Variants of a minibinder against a bacterial DinB-like protein

The target is a bacterial DinB-like domain-containing protein: MKIEAAVEKIRALLNRVSADLDPWFERSPALLDFRPGQGWSAAQILEHVSLTNHYLLILIRKGTRKALERAERGGLPADAGSLDVDLGRLDEIASHRSFHWERPAHMEPAGEKSPEEVRVLLQDQFRECAACLEQLKKGEGTLYTTMMSVNNLGKIDVYQYLYFLCLHAERHLGQLQRVEAEYLAAAG

The starting minibinder, and first reference, is: SYSEEEQEAFAAELRAKLEEAFRKVRNGETVSTSEIQDMLDLLEKIADSDQYDYLWNRFFELIFGA

In silico complex, binder last:
Amino acid sequence: MKIEAAVEKIRALLNRVSADLDPWFERSPALLDFRPGQGWSAAQILEHVSLTNHYLLILIRKGTRKALERAERGGLPADAGSLDVDLGRLDEIASHRSFHWERPAHMEPAGEKSPEEVRVLLQDQFRECAACLEQLKKGEGTLYTTMMSVNNLGKIDVYQYLYFLCLHAERHLGQLQRVEAEYLAAAG
Amino acid sequence: SYSEEEQEAFAAELRAKLEEAFRKVRNGETVSTSEIQDMLDLLEKIADSDQYDYLWNRFFELIFGA
């Protein structure tokens, strides 16, 4: 996928995932606090997404800064717009059965933030991701890579980290839907 | 920004916290949001260390249960 197409895809996905997450904060307190079996409640899932976004943004922020510095020093090749970014490689993360998108029991959110605090935090995080992406429109995000050993992904650039952040949030949107279905069945 | 020596000390502290967190996981114990935040704060302090990518990856494995 060419850089321009990748940037557009990630921009659209950031906007879609943020827009799809936000209405969950309008659900009743009873639904938000409902725990299915030994799983997380919707409130806990949302807090987990914000915490994961926080972790990923540390790296995305660093990578954006480093990539822009390198581009400014002449590191961006003249054909940067024709470079390929392999986002499809990351689609396996969303569907891979050995990669556990559901929170492992040991990573239970403490509930230290109110739903309203988490809502604002998520909005700010997705806005910051979009701002980083807009700085990287010319292929600059290819100039910073780091190693990710999870699922043998290897070297990951800034576009791929932004895409990973979106896929993680999208996976948890599916989890939220399952929690709601269980809640309605139990109430029913 | 932190010196190379300071970042080495923070990296050692982070490594110890990660080892303790993985020990908790193996024993069925919970790793709290506060403990996770402490490790994140250390990661930010070692942003220029050559240990950053390794320790970030260890932290990522803890978060995602890989």

All structures and outcomes here come from a model's predictions, and none has been measured.

1. What happens when the binder's loops receive Asp48Gly and Ala66Leu? The design is predicted to bind about as well as the reference, which stays in place. Gly48 gives up a marginal contact with target Arg65, while Leu66 rests against target Phe99 and Val150, where alanine only grazes Val150. The effects may offset each other, or both may be small.

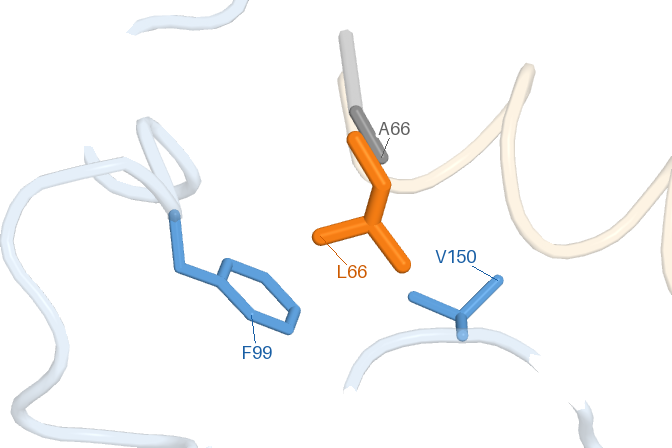
Ala66Leu beside target Phe99 and Val150, with the old side chain gray, the new one orange and target residues blue. Dashes in these pictures mark polar contacts in a single prediction; the text counts only contacts that most of the models share.

2. How does the binder fare with Leu40Ile and Asn57Tyr? It ranks level with the reference, and neither substitution is kept. In helix 2, Ile40 retains target Tyr55 and Ile58 but leaves His54. In helix 3, Tyr57 trades a hydrogen bond to target Ser149 for packing against Met147 and Ser149.

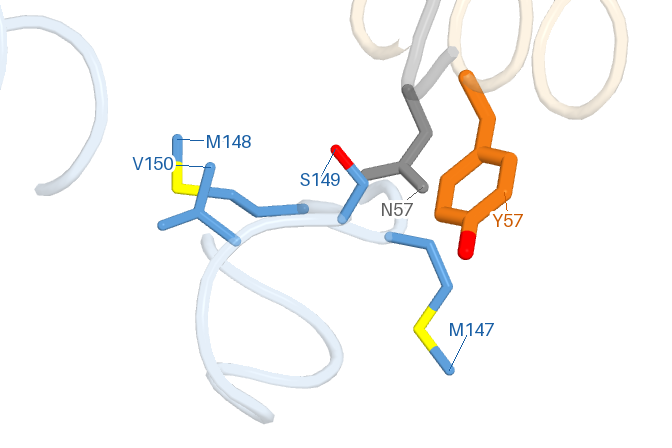
Asn57Tyr with target Met147, Met148, Ser149 and Val150.

3. What do Ile63Asn and Phe64Leu do at the end of helix 3? Predicted binding is essentially unchanged, so the reference stands. Asn63, though polar, lies against target Tyr55 and Met107 as isoleucine does. The smaller Leu64 keeps target Trp101 and Phe164 and adds Val150, but loses Thr52, Phe99 and His168.

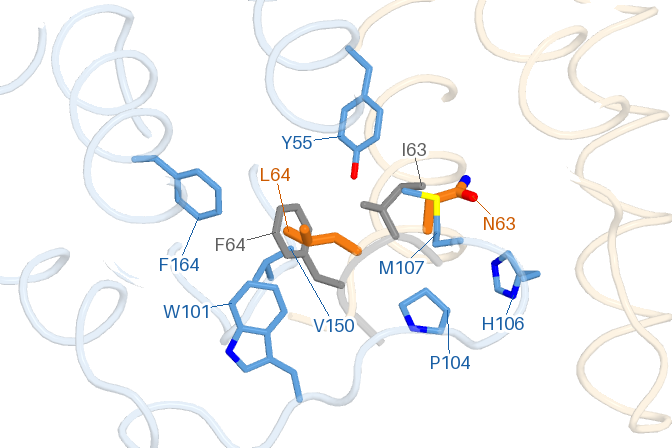
Ile63Asn and Phe64Leu among target residues including Tyr55, Trp101, Met107 and Phe164.

4. And Phe64Leu alone? This design also ranks about the same and is set aside. Of the largely aromatic target pocket around the phenylalanine, leucine meets only Phe99 and Phe164. A smaller hydrophobic side chain apparently suffices here.

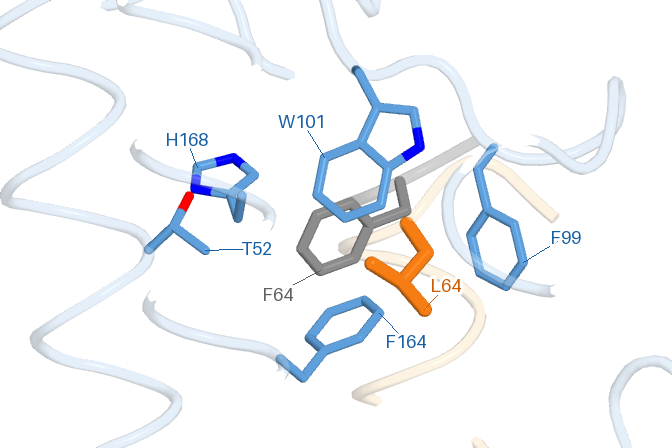
Phe64Leu with target Thr52, Phe99, Trp101, Phe164 and His168.

5. What follows from Leu62Pro in helix 3? By the model, the design is about as likely to bind as the reference, which is retained. The backbone hydrogen bond from position 62 to target His106 disappears, and proline, which tends to disturb helices, meets target Phe99. The binder shifts, and its Glu44 gains a hydrogen bond to target His54, possibly in compensation.

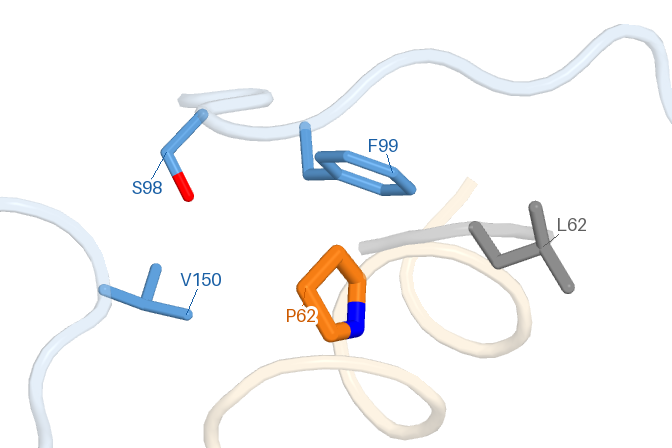
Leu62Pro near target Ser98, Phe99 and Val150, with the old binder overlaid on the new pose.

6. Does Phe59Trp in helix 3 alter the ranking? It makes no real difference and is not adopted. Both rings lean on target Tyr55, and the larger tryptophan finds no further partner, which may be why the extra bulk brings nothing.

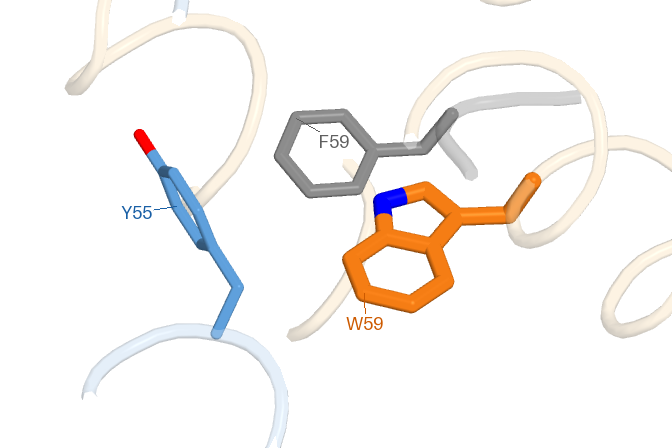
Phe59Trp next to target Tyr55.

7. What comes of Thr33Ile and Ile36Lys in helix 2? The result is a comparable predicted binder, and the reference stays. Ile33 still touches target Ala110 but has no hydroxyl to bond to its backbone. Lys36 loses isoleucine's hydrophobic contacts with target Leu51 and Tyr55, keeps Met107, and hydrogen bonds to the backbone of His106. The polar gain may balance the losses.

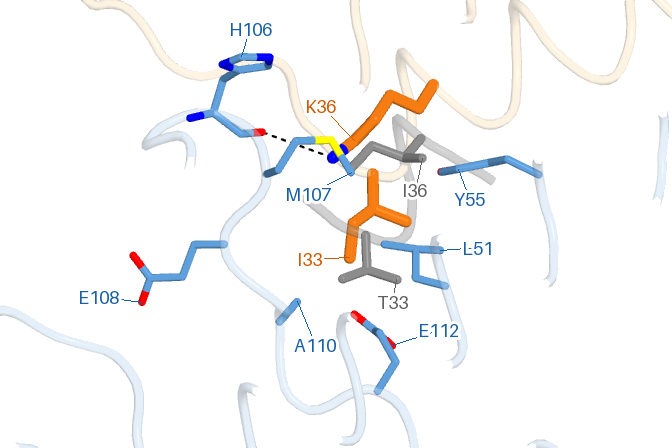
Thr33Ile and Ile36Lys with target residues including Leu51, Tyr55, His106, Met107 and Ala110.

8. How does Thr33Lys compare? It ranks alongside the reference and is dropped. A salt bridge to target Glu112 replaces the hydrogen bond to the backbone of target Ala110. The binder also moves, and its Val25 and Val31 lose their contacts with target His106, perhaps cancelling any benefit from the charge pair.

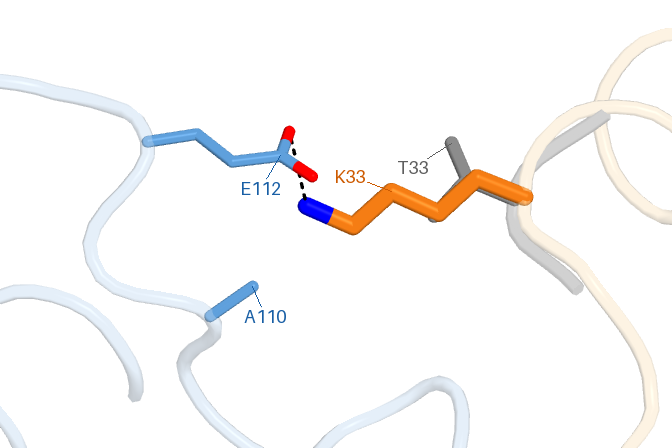
Thr33Lys near target Ala110 and Glu112, with the old binder overlaid on the new pose.

9. What is the effect of Tyr52Phe in helix 3? The design is predicted to bind far more tightly and becomes the reference. Tyrosine lies against target Leu59 and Lys62; phenylalanine keeps both and also reaches Ile58. Binder Leu43 now meets target Tyr55 and Ile58, and the backbone of binder Ser34 hydrogen bonds to target Glu112. The substitution removes only a hydroxyl. A plausible reading is that this polar group is costly to hold against a mostly nonpolar patch, and that the plain ring lets the helices settle together.

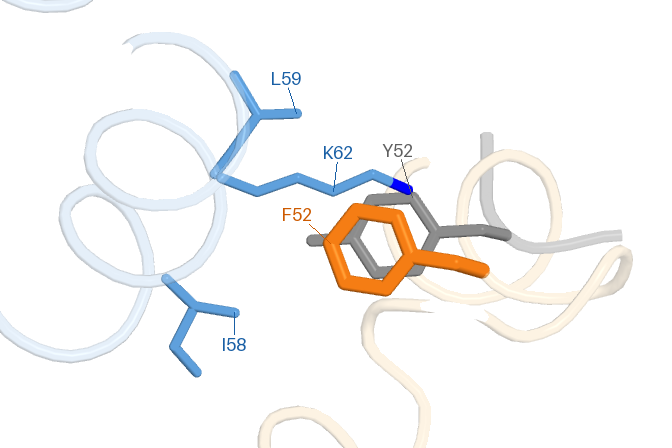
Tyr52Phe with target Ile58, Leu59 and Lys62.

10. With Phe52 in place, what does Trp56Met do in helix 3? It makes a much poorer predicted binder and is discarded. Tryptophan spreads across target Tyr55, Leu56, Leu59, Met148 and Tyr161. Methionine keeps the backbone hydrogen bond to Tyr55, but its side chain reaches only Tyr55 and Leu59. Binder Phe52 also loses target Leu59, so the flexible methionine may unsettle the neighboring packing.

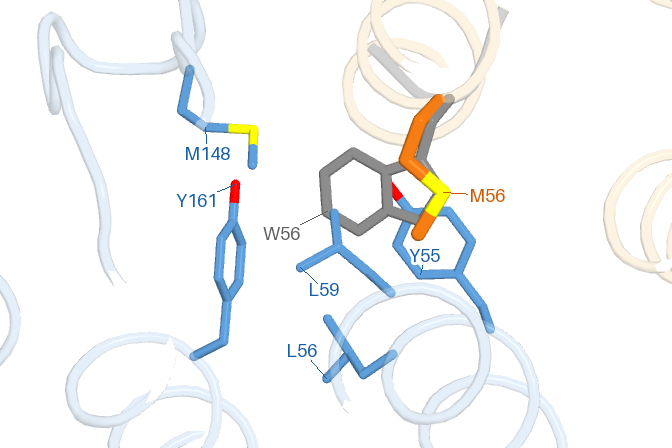
Trp56Met with target Tyr55, Leu56, Leu59, Met148 and Tyr161.

11. What about Trp56Ala together with Ala47Val, in the loop before helix 3? This design is predicted to bind better, and both substitutions join Phe52 in the new reference. Val47 makes the same backbone hydrogen bond to target Lys62 as alanine. Ala56 keeps only the backbone hydrogen bond to target Tyr55, while binder Phe64 gains target Tyr55 and Leu56, and binder Asn57 gains a hydrogen bond to target Ser149. Since alanine sheds even more contacts than methionine, lost bulk alone is an unlikely explanation for design 10. A very small residue may let helix 3 seat differently, but neither substitution is tested alone, so the credit belongs to the pair.

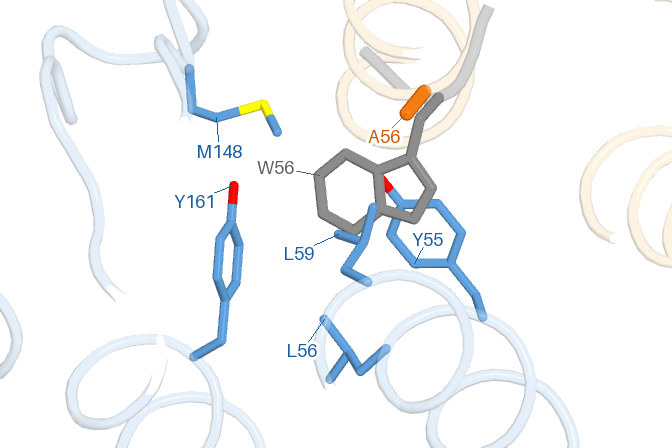
Trp56Ala with target Tyr55, Leu56, Leu59, Met148 and Tyr161.

12. How does Leu40Ile behave by itself on this reference? Predicted binding holds steady, and leucine stays. Both isomers contact target Leu51, His54 and Tyr55, suggesting that this surface is indifferent to where the side chain branches.

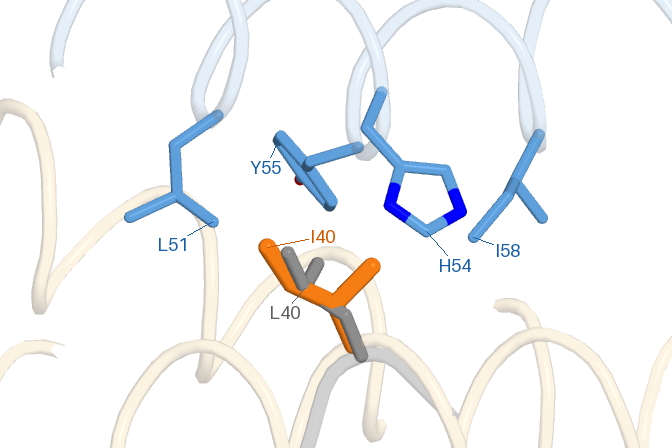
Leu40Ile with target Leu51, His54, Tyr55 and Ile58.

13. Where does Val47Leu rank? It is about even with the reference, so valine remains. Leucine, like valine and alanine, hydrogen bonds to target Lys62 through its backbone, an interaction that needs no particular side chain.

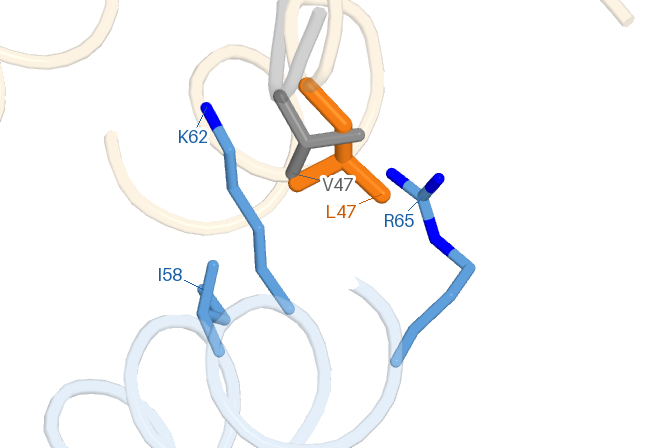
Val47Leu near target Ile58, Lys62 and Arg65.

14. What happens when Leu40Ser is combined with Ala56Trp? The design is predicted to bind about equally well and is not carried forward. The small, polar Ser40 keeps target Tyr55 but loses Leu51 and His54. Trp56 again covers target Tyr55, Leu56, Leu59 and Tyr161, and hydrogen bonds to Tyr161. Gains at one position may mask losses at the other, so this does not settle whether alanine or tryptophan suits position 56 better.

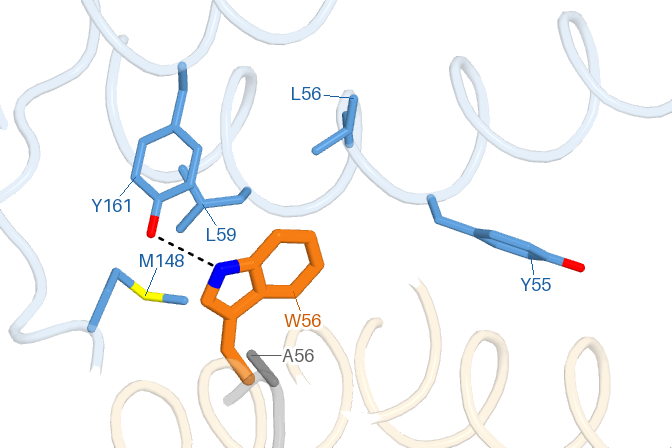
Ala56Trp with target Tyr55, Leu56, Leu59, Met148 and Tyr161.

15. How do Gln37His in helix 2 and Asn57His in helix 3 fare? They leave the ranking much as it is, and neither is kept. His37 exchanges glutamine's hydrogen bonds to target His54 and Lys113 for contact with Leu51. His57 still touches target Met148 and bonds to the backbone of Ser149, but lacks asparagine's bonds to the Met147 backbone and Ser149 side chain. The lost hydrogen bonds seem replaceable.

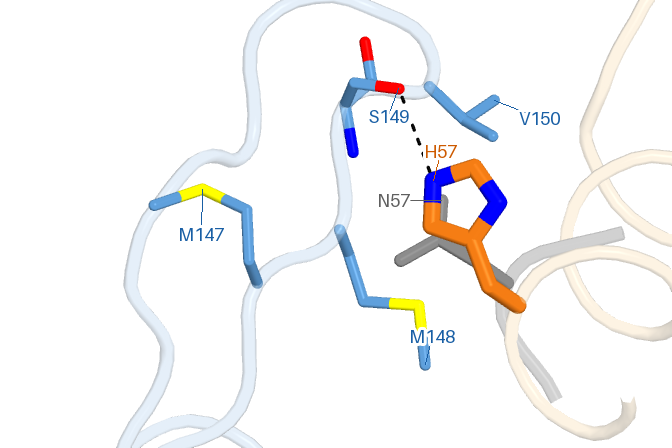
Asn57His with target Met147, Met148, Ser149 and Val150.

16. What does Asp41Asn do in helix 2? By the model, binding is about as likely as before, and the reference is unchanged. Either side chain only brushes target His54, so the negative charge probably matters little at this edge of the interface.

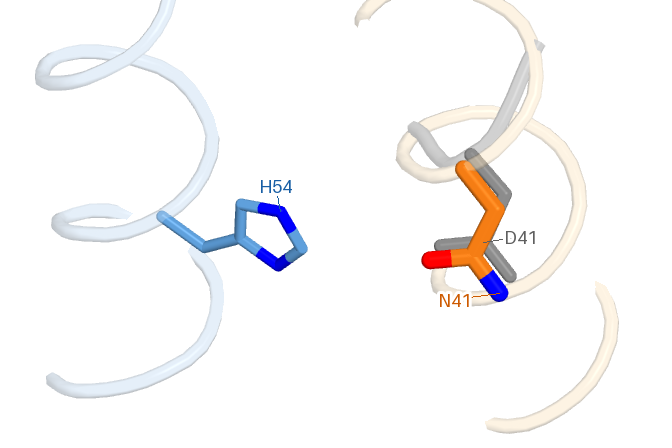
Asp41Asn near target His54.

The best design overall is design 11, which carries Ala47Val, Tyr52Phe and Trp56Ala and is predicted to bind far better than the start: SYSEEEQEAFAAELRAKLEEAFRKVRNGETVSTSEIQDMLDLLEKIVDSDQFDYLANRFFELIFGA

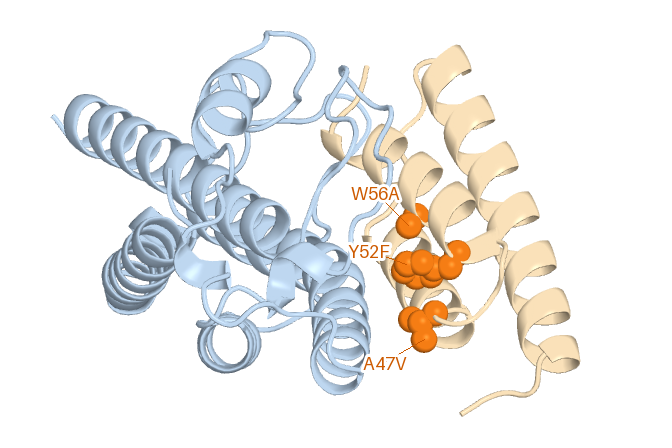
The final complex, with the target pale blue, the binder pale orange and the side chains that differ from the start as orange spheres.

What does this target want from a binder? The predictions favor hydrophobic coverage of the target helix bearing Leu51, Tyr55, Ile58 and Leu59, supplied by binder Ile36, Leu40, Leu43, Phe52 and Phe59. The clearest preference is at binder position 52, for an aromatic ring without a hydroxyl. Binder Phe60 and Phe64 fill the neighboring pocket around target Phe99 and Phe164, although leucine serves at 64 in the starting design. Alanine at binder position 56 is favored in combination with valine at 47, where leucine does about as well.

Around this core, binder Thr33, Gln37 and Asn57 supply hydrogen bonds, but the alternatives tried there, including a new salt bridge, leave predicted binding about the same. The predictions argue against tyrosine at binder position 52 and methionine at 56, and against assuming that a larger side chain makes a better binder.